Interviewer: Two sequences frame this discussion.
Target: MQENTMDIRIITRHLERTQELVDLATRRAGFAFARFDALVRGLEIRLDDTNGPRGGQGIACLARVHLANGGSMLVEASASSPEEGIARSISRLSGRVRRLATRRHEH
Starting design: MKAFIYDENDEVLFEEDFEDKSEDDLRRIIIDAAKKLGYSSEDAEKLADRFVKRYAEEPNVKSVEFVFPNEAGAEYYFEIEAV
What is the target?

Designer: It is a ribosome-associated protein of the HPF/RaiA family, from a Planctomycetota bacterium, and the sequence may be only one domain of it. The binder is a minibinder of 83 residues.

Interviewer: What does the site look like?

Designer: It pairs a strand with a helix. The target's strand residues 70 to 78 offer backbone for pairing, plus Met73, Leu74 and the acidic Glu76. Beside them, a helix presents Arg88, Arg92, Arg96, Arg99 and Arg103, so much of the surface is positive. The starting binder lays its strand 3 along the target strand and points several glutamates at the arginines. Every structure and every ranking we discuss is computed; none of it is measured.

Interviewer: Start with helix 2 of the binder, where Arg54 packs on target Leu62 and Leu74 and forms a salt bridge with target Glu76. What does R54H do?

Designer: It ranks higher and becomes the baseline. His54 keeps the packing on target Leu74 but gives up Leu62 and the salt bridge. Elsewhere, binder Glu79 now packs on target Arg96. On balance these contacts don't explain the gain.

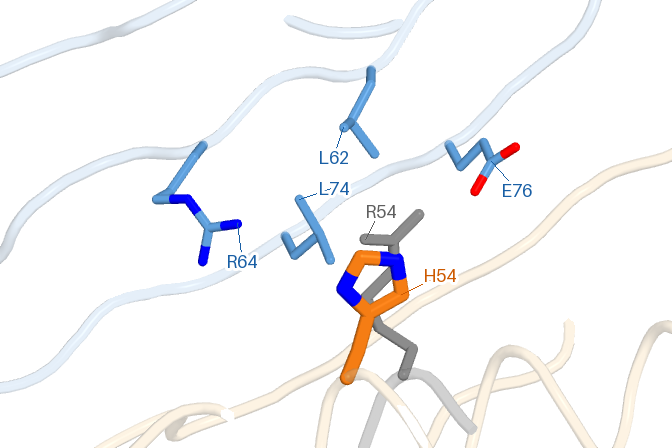
Close-up of R54H, with the old side chain in gray, the new one in orange and the target's Leu62, Arg64, Leu74 and Glu76 in blue. Dashes in these pictures mark polar contacts in a single prediction; some don't hold up in repeat predictions, and the text doesn't count them.

Interviewer: The next variant combines R50M in helix 2, E58R in a loop, and V64S and F66I in strand 3. How does it fare?

Designer: It is a far poorer predicted binder, so the baseline stays. In the baseline, Arg50 pairs with target Glu76, Glu58 pairs with target Arg64, Val64 packs on Leu74 and Phe66 packs on Glu76. The variant's own pose is too uncertain to read. One likely factor is charge: E58R sets a positive side chain near a target arginine. The four changes can't be separated.

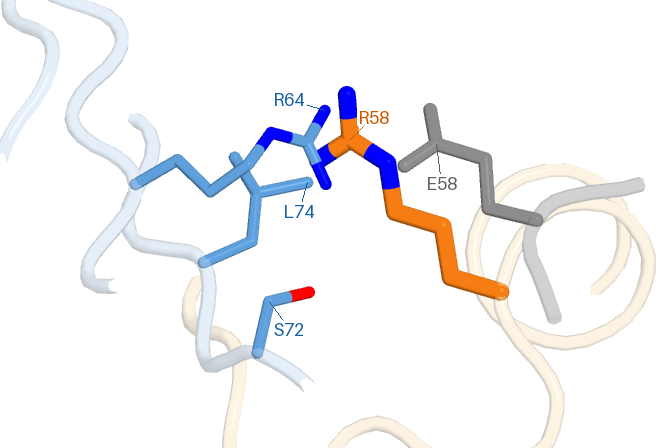
Close-up of E58R, laid onto the earlier design's pose, with the target's Arg64, Ser72 and Leu74.

Interviewer: Now a single change in strand 4: E75Y, where Glu75 forms a salt bridge with target Arg88.

Designer: This one is predicted to bind worse, and it is not kept. The model gives no trustworthy pose for Tyr75, so its new contacts are unknown. Tyrosine carries no negative charge, so losing the pairing with Arg88 probably contributes.

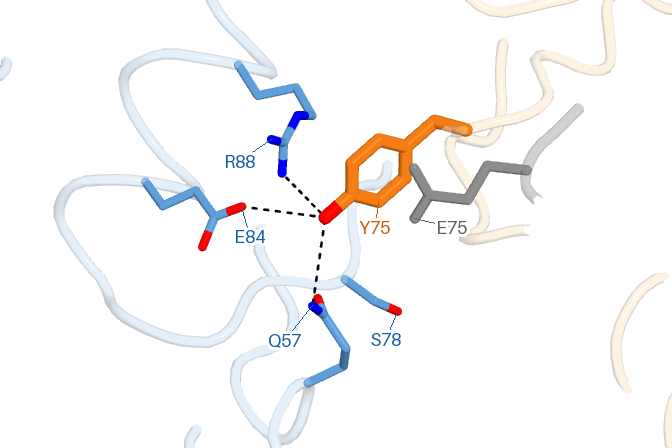
Close-up of E75Y with the target's Gln57, Ser78, Glu84 and Arg88.

Interviewer: What about F4L in strand 1, E65P in strand 3, and Y77E and E81N in strand 4, all together?

Designer: The variant ranks far lower, and the baseline holds. Phe4 has only light contact with target Arg99 and Arg103, but Glu65 does a lot: its backbone pairs with target Leu74 and Glu76, and its side chain forms salt bridges with Arg92 and Arg96. Tyr77 packs on Arg92, and Glu81 pairs with Arg103. The new pose is unreliable. Proline has no backbone N-H, so E65P plausibly disturbs the strand pairing, though the drop belongs to the whole set.

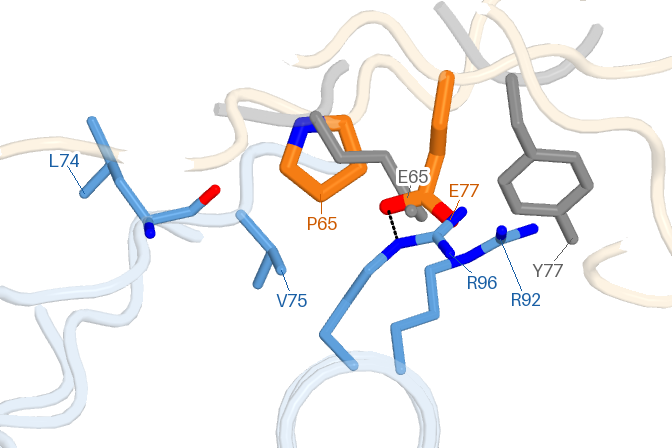
Close-up of E65P and Y77E with the target's Leu74, Val75, Arg92 and Arg96.

Interviewer: Does E65Q, made alone, tell us more about that position?

Designer: Yes. It is a poorer predicted binder than the baseline, and it is dropped. Gln65 keeps the backbone hydrogen bonds to target Leu74 and Glu76 but loses the salt bridges with Arg92 and Arg96. Binder Tyr6 also loses its hydrogen bonds to Arg96 and Arg99. The missing negative charge is the likeliest reason, since the backbone pairing survives.

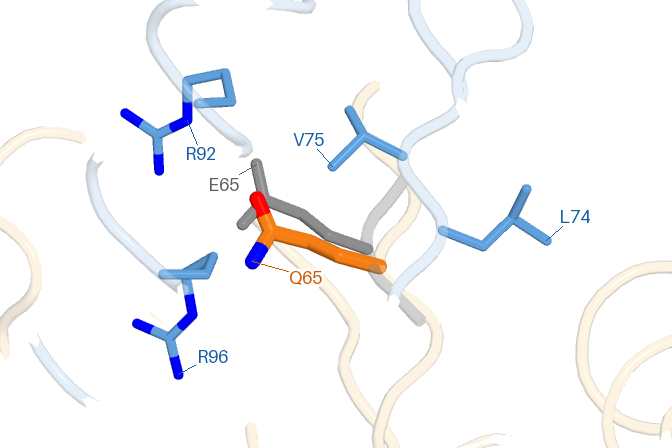
Close-up of E65Q with the target's Leu74, Val75, Arg92 and Arg96.

Interviewer: Next come R50E in helix 2, K62W in a loop, F68K in strand 3 and A82S in a loop.

Designer: Together they rank lower, so nothing carries forward. Glu50 now sits near target Glu76, like charge facing like, which probably hurts. Trp62 trades packing on target Leu67, Gly71 and Met73 for Asn69 and Leu100, while keeping its backbone hydrogen bond with Ser72. Lys68 touches Ser78 as lightly as Phe68 does, and residue 82 has no steady contact either way. Tyr6 again loses its hydrogen bonds to Arg96 and Arg99.

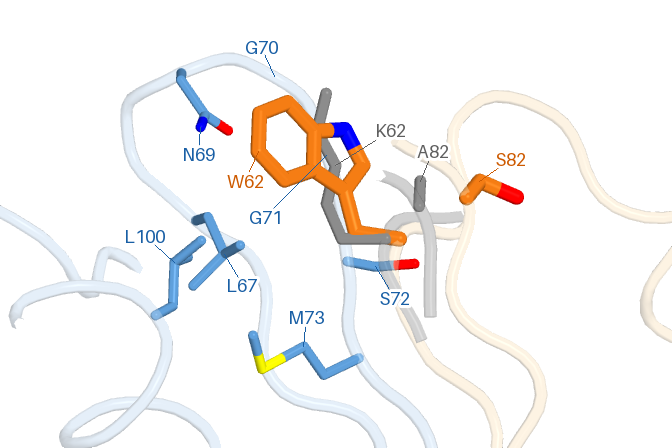
Close-up of K62W and A82S with the target's Leu67, Asn69, Gly70, Gly71, Ser72, Met73 and Leu100.

Interviewer: And E58G in the loop, with V64P, E65Q and P69A in strand 3?

Designer: The prediction is much worse binding, and the baseline is unchanged. At stake are Glu58's salt bridge with target Arg64, Val64's packing on Leu74, Glu65's pairing with Arg92 and Arg96, and a faint contact between Pro69 and Ser78. No reliable pose shows what replaces them. E65Q ranks lower by itself, so it may well contribute here; the shares of the other three are unknown.

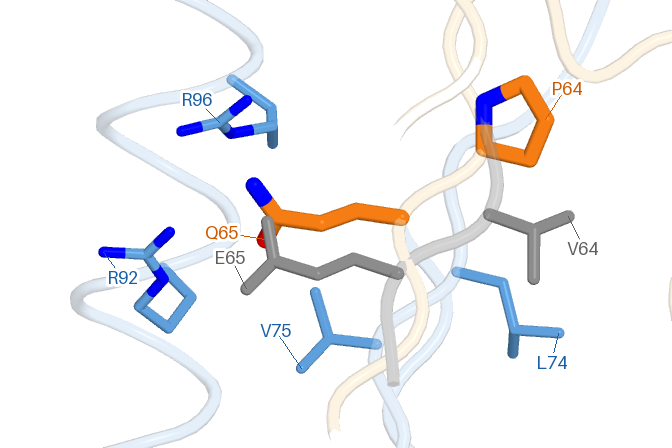
Close-up of E65Q and V64P, laid onto the earlier design's pose, with the target's Leu74, Val75, Arg92 and Arg96.

Interviewer: Back to strand 4, where Glu81 forms a salt bridge with target Arg103. What follows from E81I?

Designer: A lower rank, and the change is discarded. Ile81's position can't be read with confidence. An uncharged side chain cannot form that salt bridge, which is a reasonable explanation for the loss.

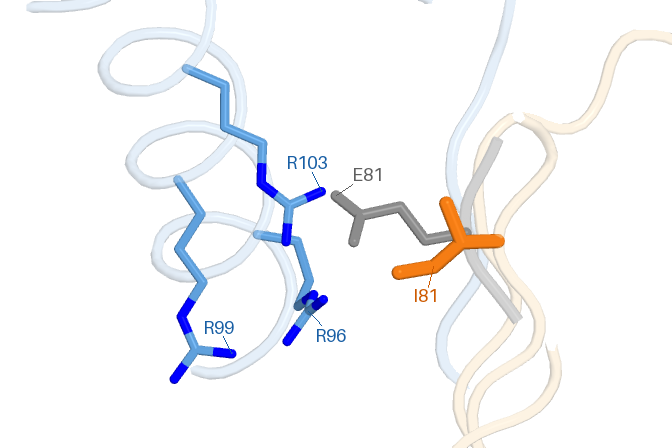
Close-up of E81I with the target's Arg96, Arg99 and Arg103.

Interviewer: S63N is in strand 3, where Ser63 offers only a backbone hydrogen bond to target Leu74.

Designer: It is predicted to bind worse than the baseline, which stays in place. Asn63 keeps that hydrogen bond and even adds packing on target Met73. Against this, Tyr6 loses its hydrogen bond to Arg99 and Glu79 its packing on Arg96. Asparagine is polar, so it may be a poor match for Met73.

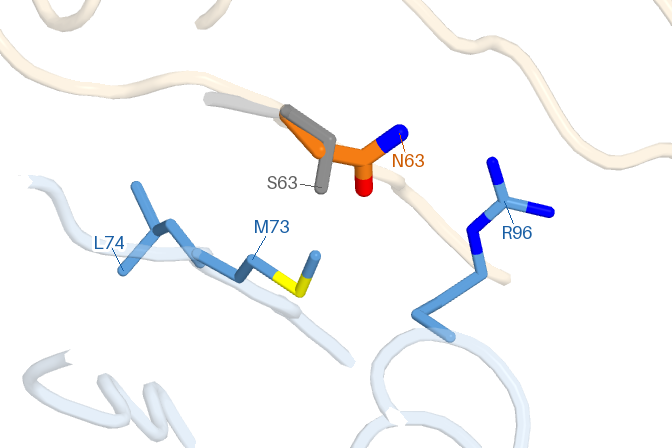
Close-up of S63N with the target's Met73, Leu74 and Arg96.

Interviewer: Consider H54M in helix 2, F68K in strand 3 and E79Q in strand 4.

Designer: As a set they make a poorer predicted binder and are not adopted. Met54 packs on target Leu74 just as His54 does. Lys68 loses the slight touch on Ser78, and Val64 no longer packs on Leu74. Gln79 keeps one hydrogen bond to Arg96, where Glu79 has salt bridges with both Arg96 and Arg99. That lost charge may matter most, but the set doesn't prove it.

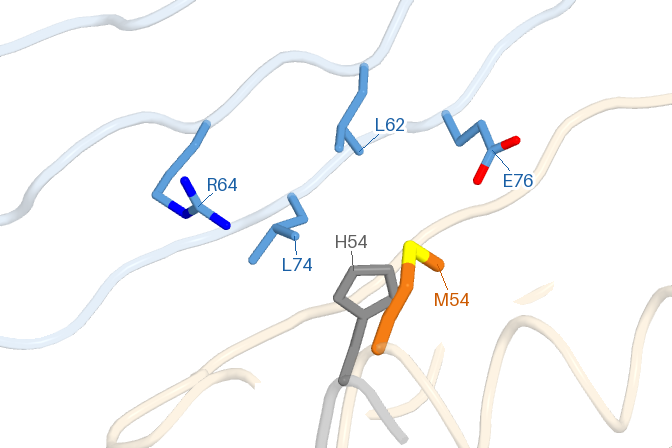
Close-up of H54M with the target's Leu62, Arg64, Leu74 and Glu76.

Interviewer: Then V67Q, in the middle of strand 3.

Designer: It ranks far higher and becomes the new baseline, with His54 still in place. Gln67 keeps the backbone hydrogen bond with target Glu76 and the packing on Ala77. Its side chain adds a hydrogen bond to the backbone of Ser78, which valine's cannot make. That extra bond is the probable source of the gain, even though Tyr6 loses its hydrogen bond to Arg96.

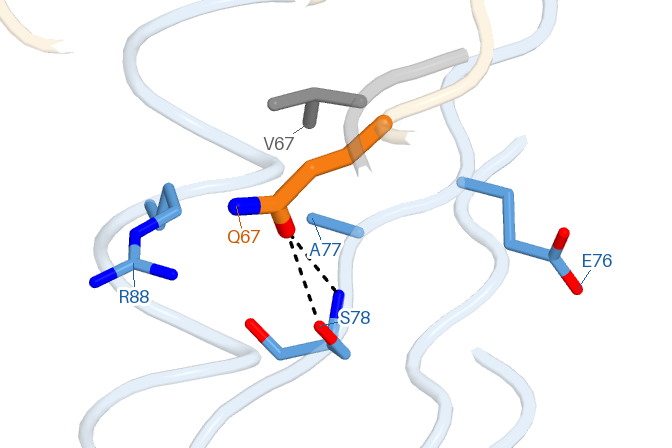
Close-up of V67Q with the target's Glu76, Ala77, Ser78 and Arg88.

Interviewer: On top of that, F66I in strand 3, E81D in strand 4 and V83Q in the loop after it.

Designer: The variant is a better predicted binder, and all three changes carry forward. Ile66 still packs on target Glu76. Asp81 keeps the salt bridges with Arg99 and Arg103 and adds packing on Arg99. Gln83 lightly touches Met73, Leu100 and Arg103. Meanwhile His54 gains a hydrogen bond to Glu76 and packing on it, and binder Lys2 no longer crowds Arg103. Keeping the negative charge at 81 fits the result, but no single change can claim it.

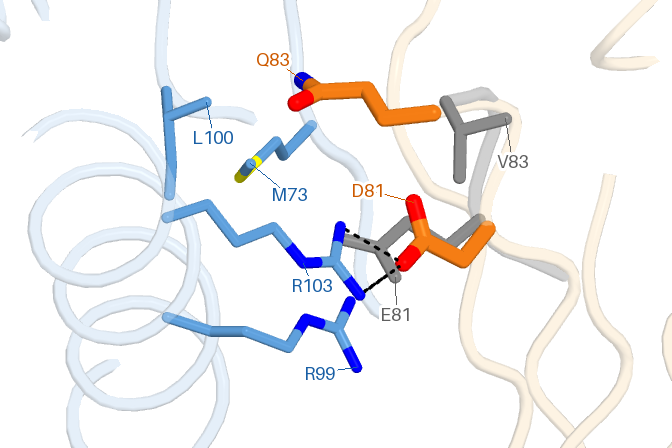
Close-up of E81D and V83Q with the target's Met73, Arg99, Leu100 and Arg103.

Interviewer: Strand 3 again: V64T, E65H and I66V.

Designer: Predicted binding is far worse, and the baseline remains. Val64 only grazes target Leu74 here, while Ile66 packs on Glu76 and Glu65 carries both the backbone pairing and the salt bridges with Arg92 and Arg96. The variant's pose is not dependable. Histidine lacks glutamate's negative charge, so E65H is a plausible contributor, not a proven one.

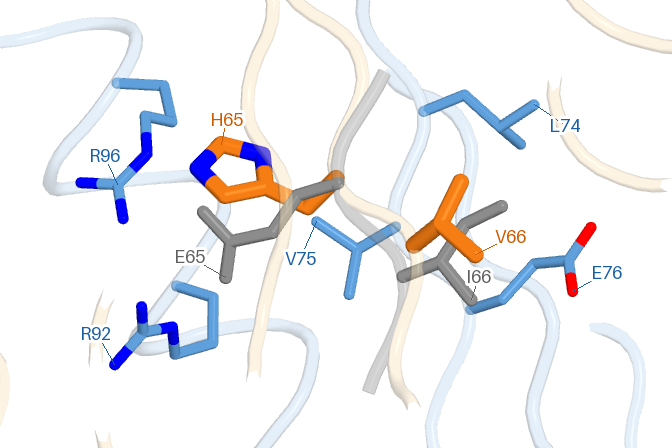
Close-up of E65H and I66V, laid onto the earlier design's pose, with the target's Leu74, Val75, Glu76, Arg92 and Arg96.

Interviewer: What does E79I do on its own in strand 4?

Designer: It ranks far lower and is rejected. Glu79's salt bridges with target Arg96 and Arg99 disappear, and Ile79 makes only slight contact with Arg92 and Arg96. Tyr6 loses its hold on Arg96 and Arg99, and Glu65 its salt bridge with Arg96. New contacts appear, including a salt bridge from Asp81 to Arg96, but they evidently don't compensate. Losing a negative charge among arginines is the natural explanation.

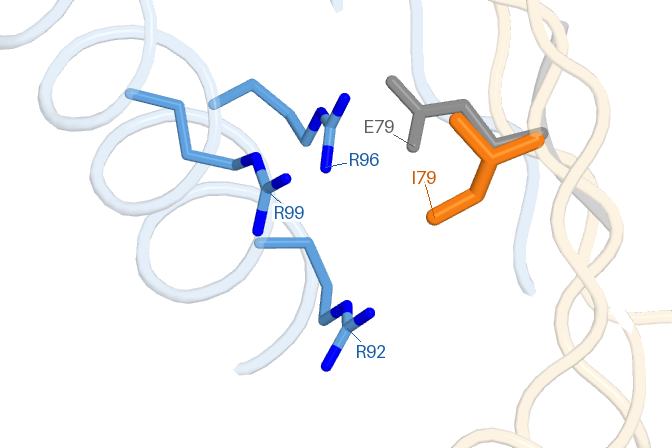
Close-up of E79I with the target's Arg92, Arg96 and Arg99.

Interviewer: And N60K in a loop, E79K in strand 4 and Q83R in the end loop?

Designer: Much worse predicted binding, so the baseline stands. Lys60 loses Asn60's backbone hydrogen bond with target Ser72 and its packing on Gly71. Lys79 packs on Arg96 but brings positive charge up to Arg96 and Arg99, and Arg83 finds no steady contact. Repulsion at 79 is a likely cause, alongside whatever the other two changes cost.

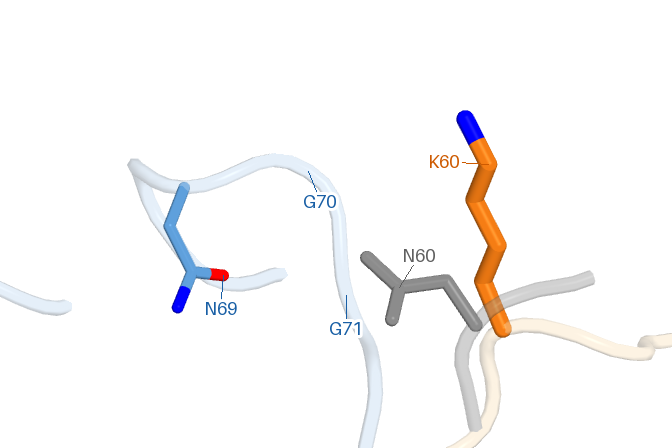
Close-up of N60K with the target's Asn69, Gly70 and Gly71.

Interviewer: Now H54V in helix 2, S63E and I66P in strand 3, and E75M in strand 4.

Designer: This variant also ranks far lower, and none of it is kept. In the baseline, His54 packs on target Leu74 and Glu76 and hydrogen-bonds to Glu76, Ser63 packs on Met73 and pairs through its backbone with Leu74, Ile66 packs on Glu76, and Glu75 lightly touches Arg88. The new pose is unclear. Proline within the pairing strand is one probable problem among four changes.

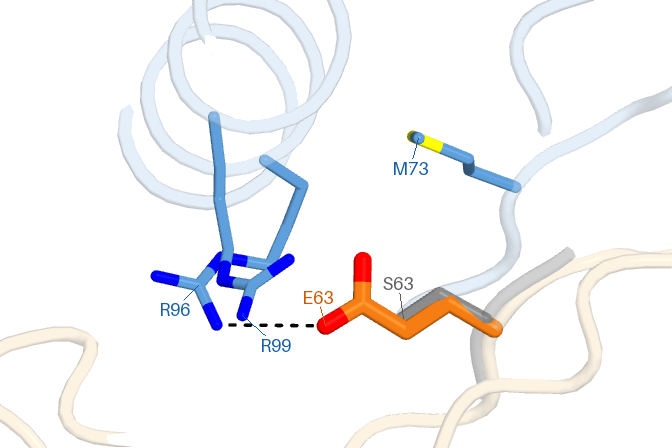
Close-up of S63E with the target's Met73, Arg96 and Arg99.

Interviewer: Next, Y6F in strand 1, E58I and V61L in the loop before strand 3, and S63L at its start.

Designer: The combination is predicted to bind better and becomes the baseline. Phe6 still packs on target Arg96 but loses the hydrogen bond to Arg99. Ile58 packs on Arg64 in place of a salt bridge. Leu61 moves from a faint touch on Ser72 to packing on Met73, and Leu63 packs on Met73 and Arg96 while keeping its backbone bond to Leu74. More hydrophobic surface around Met73 probably helps, though the four changes share the credit.

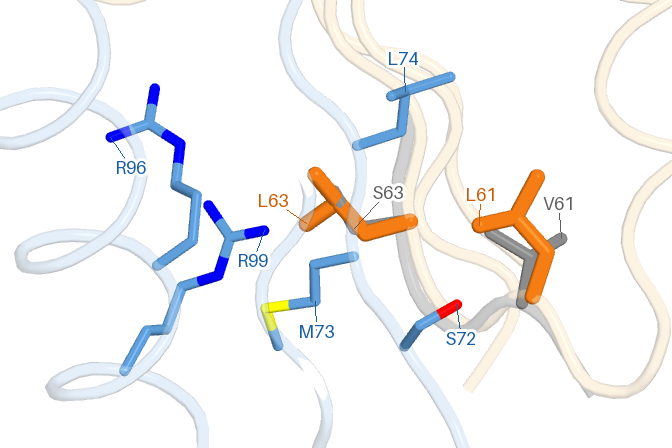
Close-up of S63L and V61L with the target's Ser72, Met73, Leu74, Arg96 and Arg99.

Interviewer: Which design is best overall?

Designer: That last variant, which ranks far higher than the starting design. It carries R54H, V67Q, F66I, E81D, V83Q, Y6F, E58I, V61L and S63L.
Final design: MKAFIFDENDEVLFEEDFEDKSEDDLRRIIIDAAKKLGYSSEDAEKLADRFVKHYAEIPNLKLVEIQFPNEAGAEYYFEIDAQ

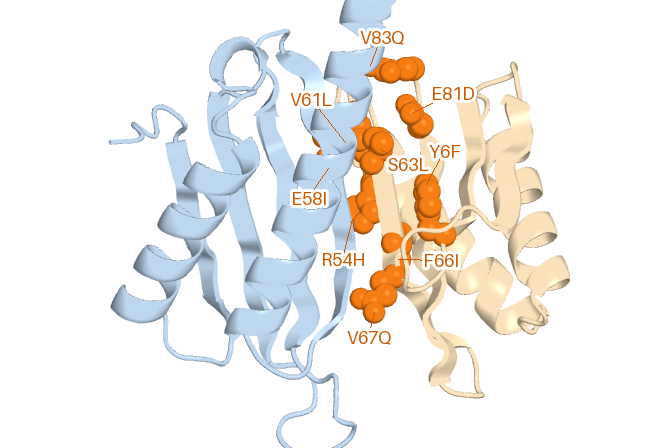
The whole final complex, target in pale blue and binder in pale orange, with side chains that differ from the start as orange spheres.

Interviewer: So what does this target want from a binder?

Designer: Above all, the predictions favor negative charge facing the arginine helix. Glu65 and Glu79 are the clearest cases, since E65Q and E79I each rank lower alone. Positions 75 and 81 also favor an acid: E75Y and E81I each rank lower, while aspartate at 81 sits in a successful set.

Strand 3 needs to keep its backbone pairing with the target strand. Glutamine at 67 has the strongest support, as a single change with a large gain. Proline at 64, 65 or 66 appears only in sets that rank far lower, so it is best avoided, with some doubt about its share. Near target Met73, leucine at 61 and 63 looks favorable, but only as part of a group; asparagine at 63 ranks lower alone.

Around target Glu76, histidine at 54 is favored over arginine, for reasons the contacts leave open. Arg50 seems worth keeping, because both sets that replace it rank lower. Finally, positive charge at 79 looks risky beside Arg96 and Arg99, though that lysine is seen only in company.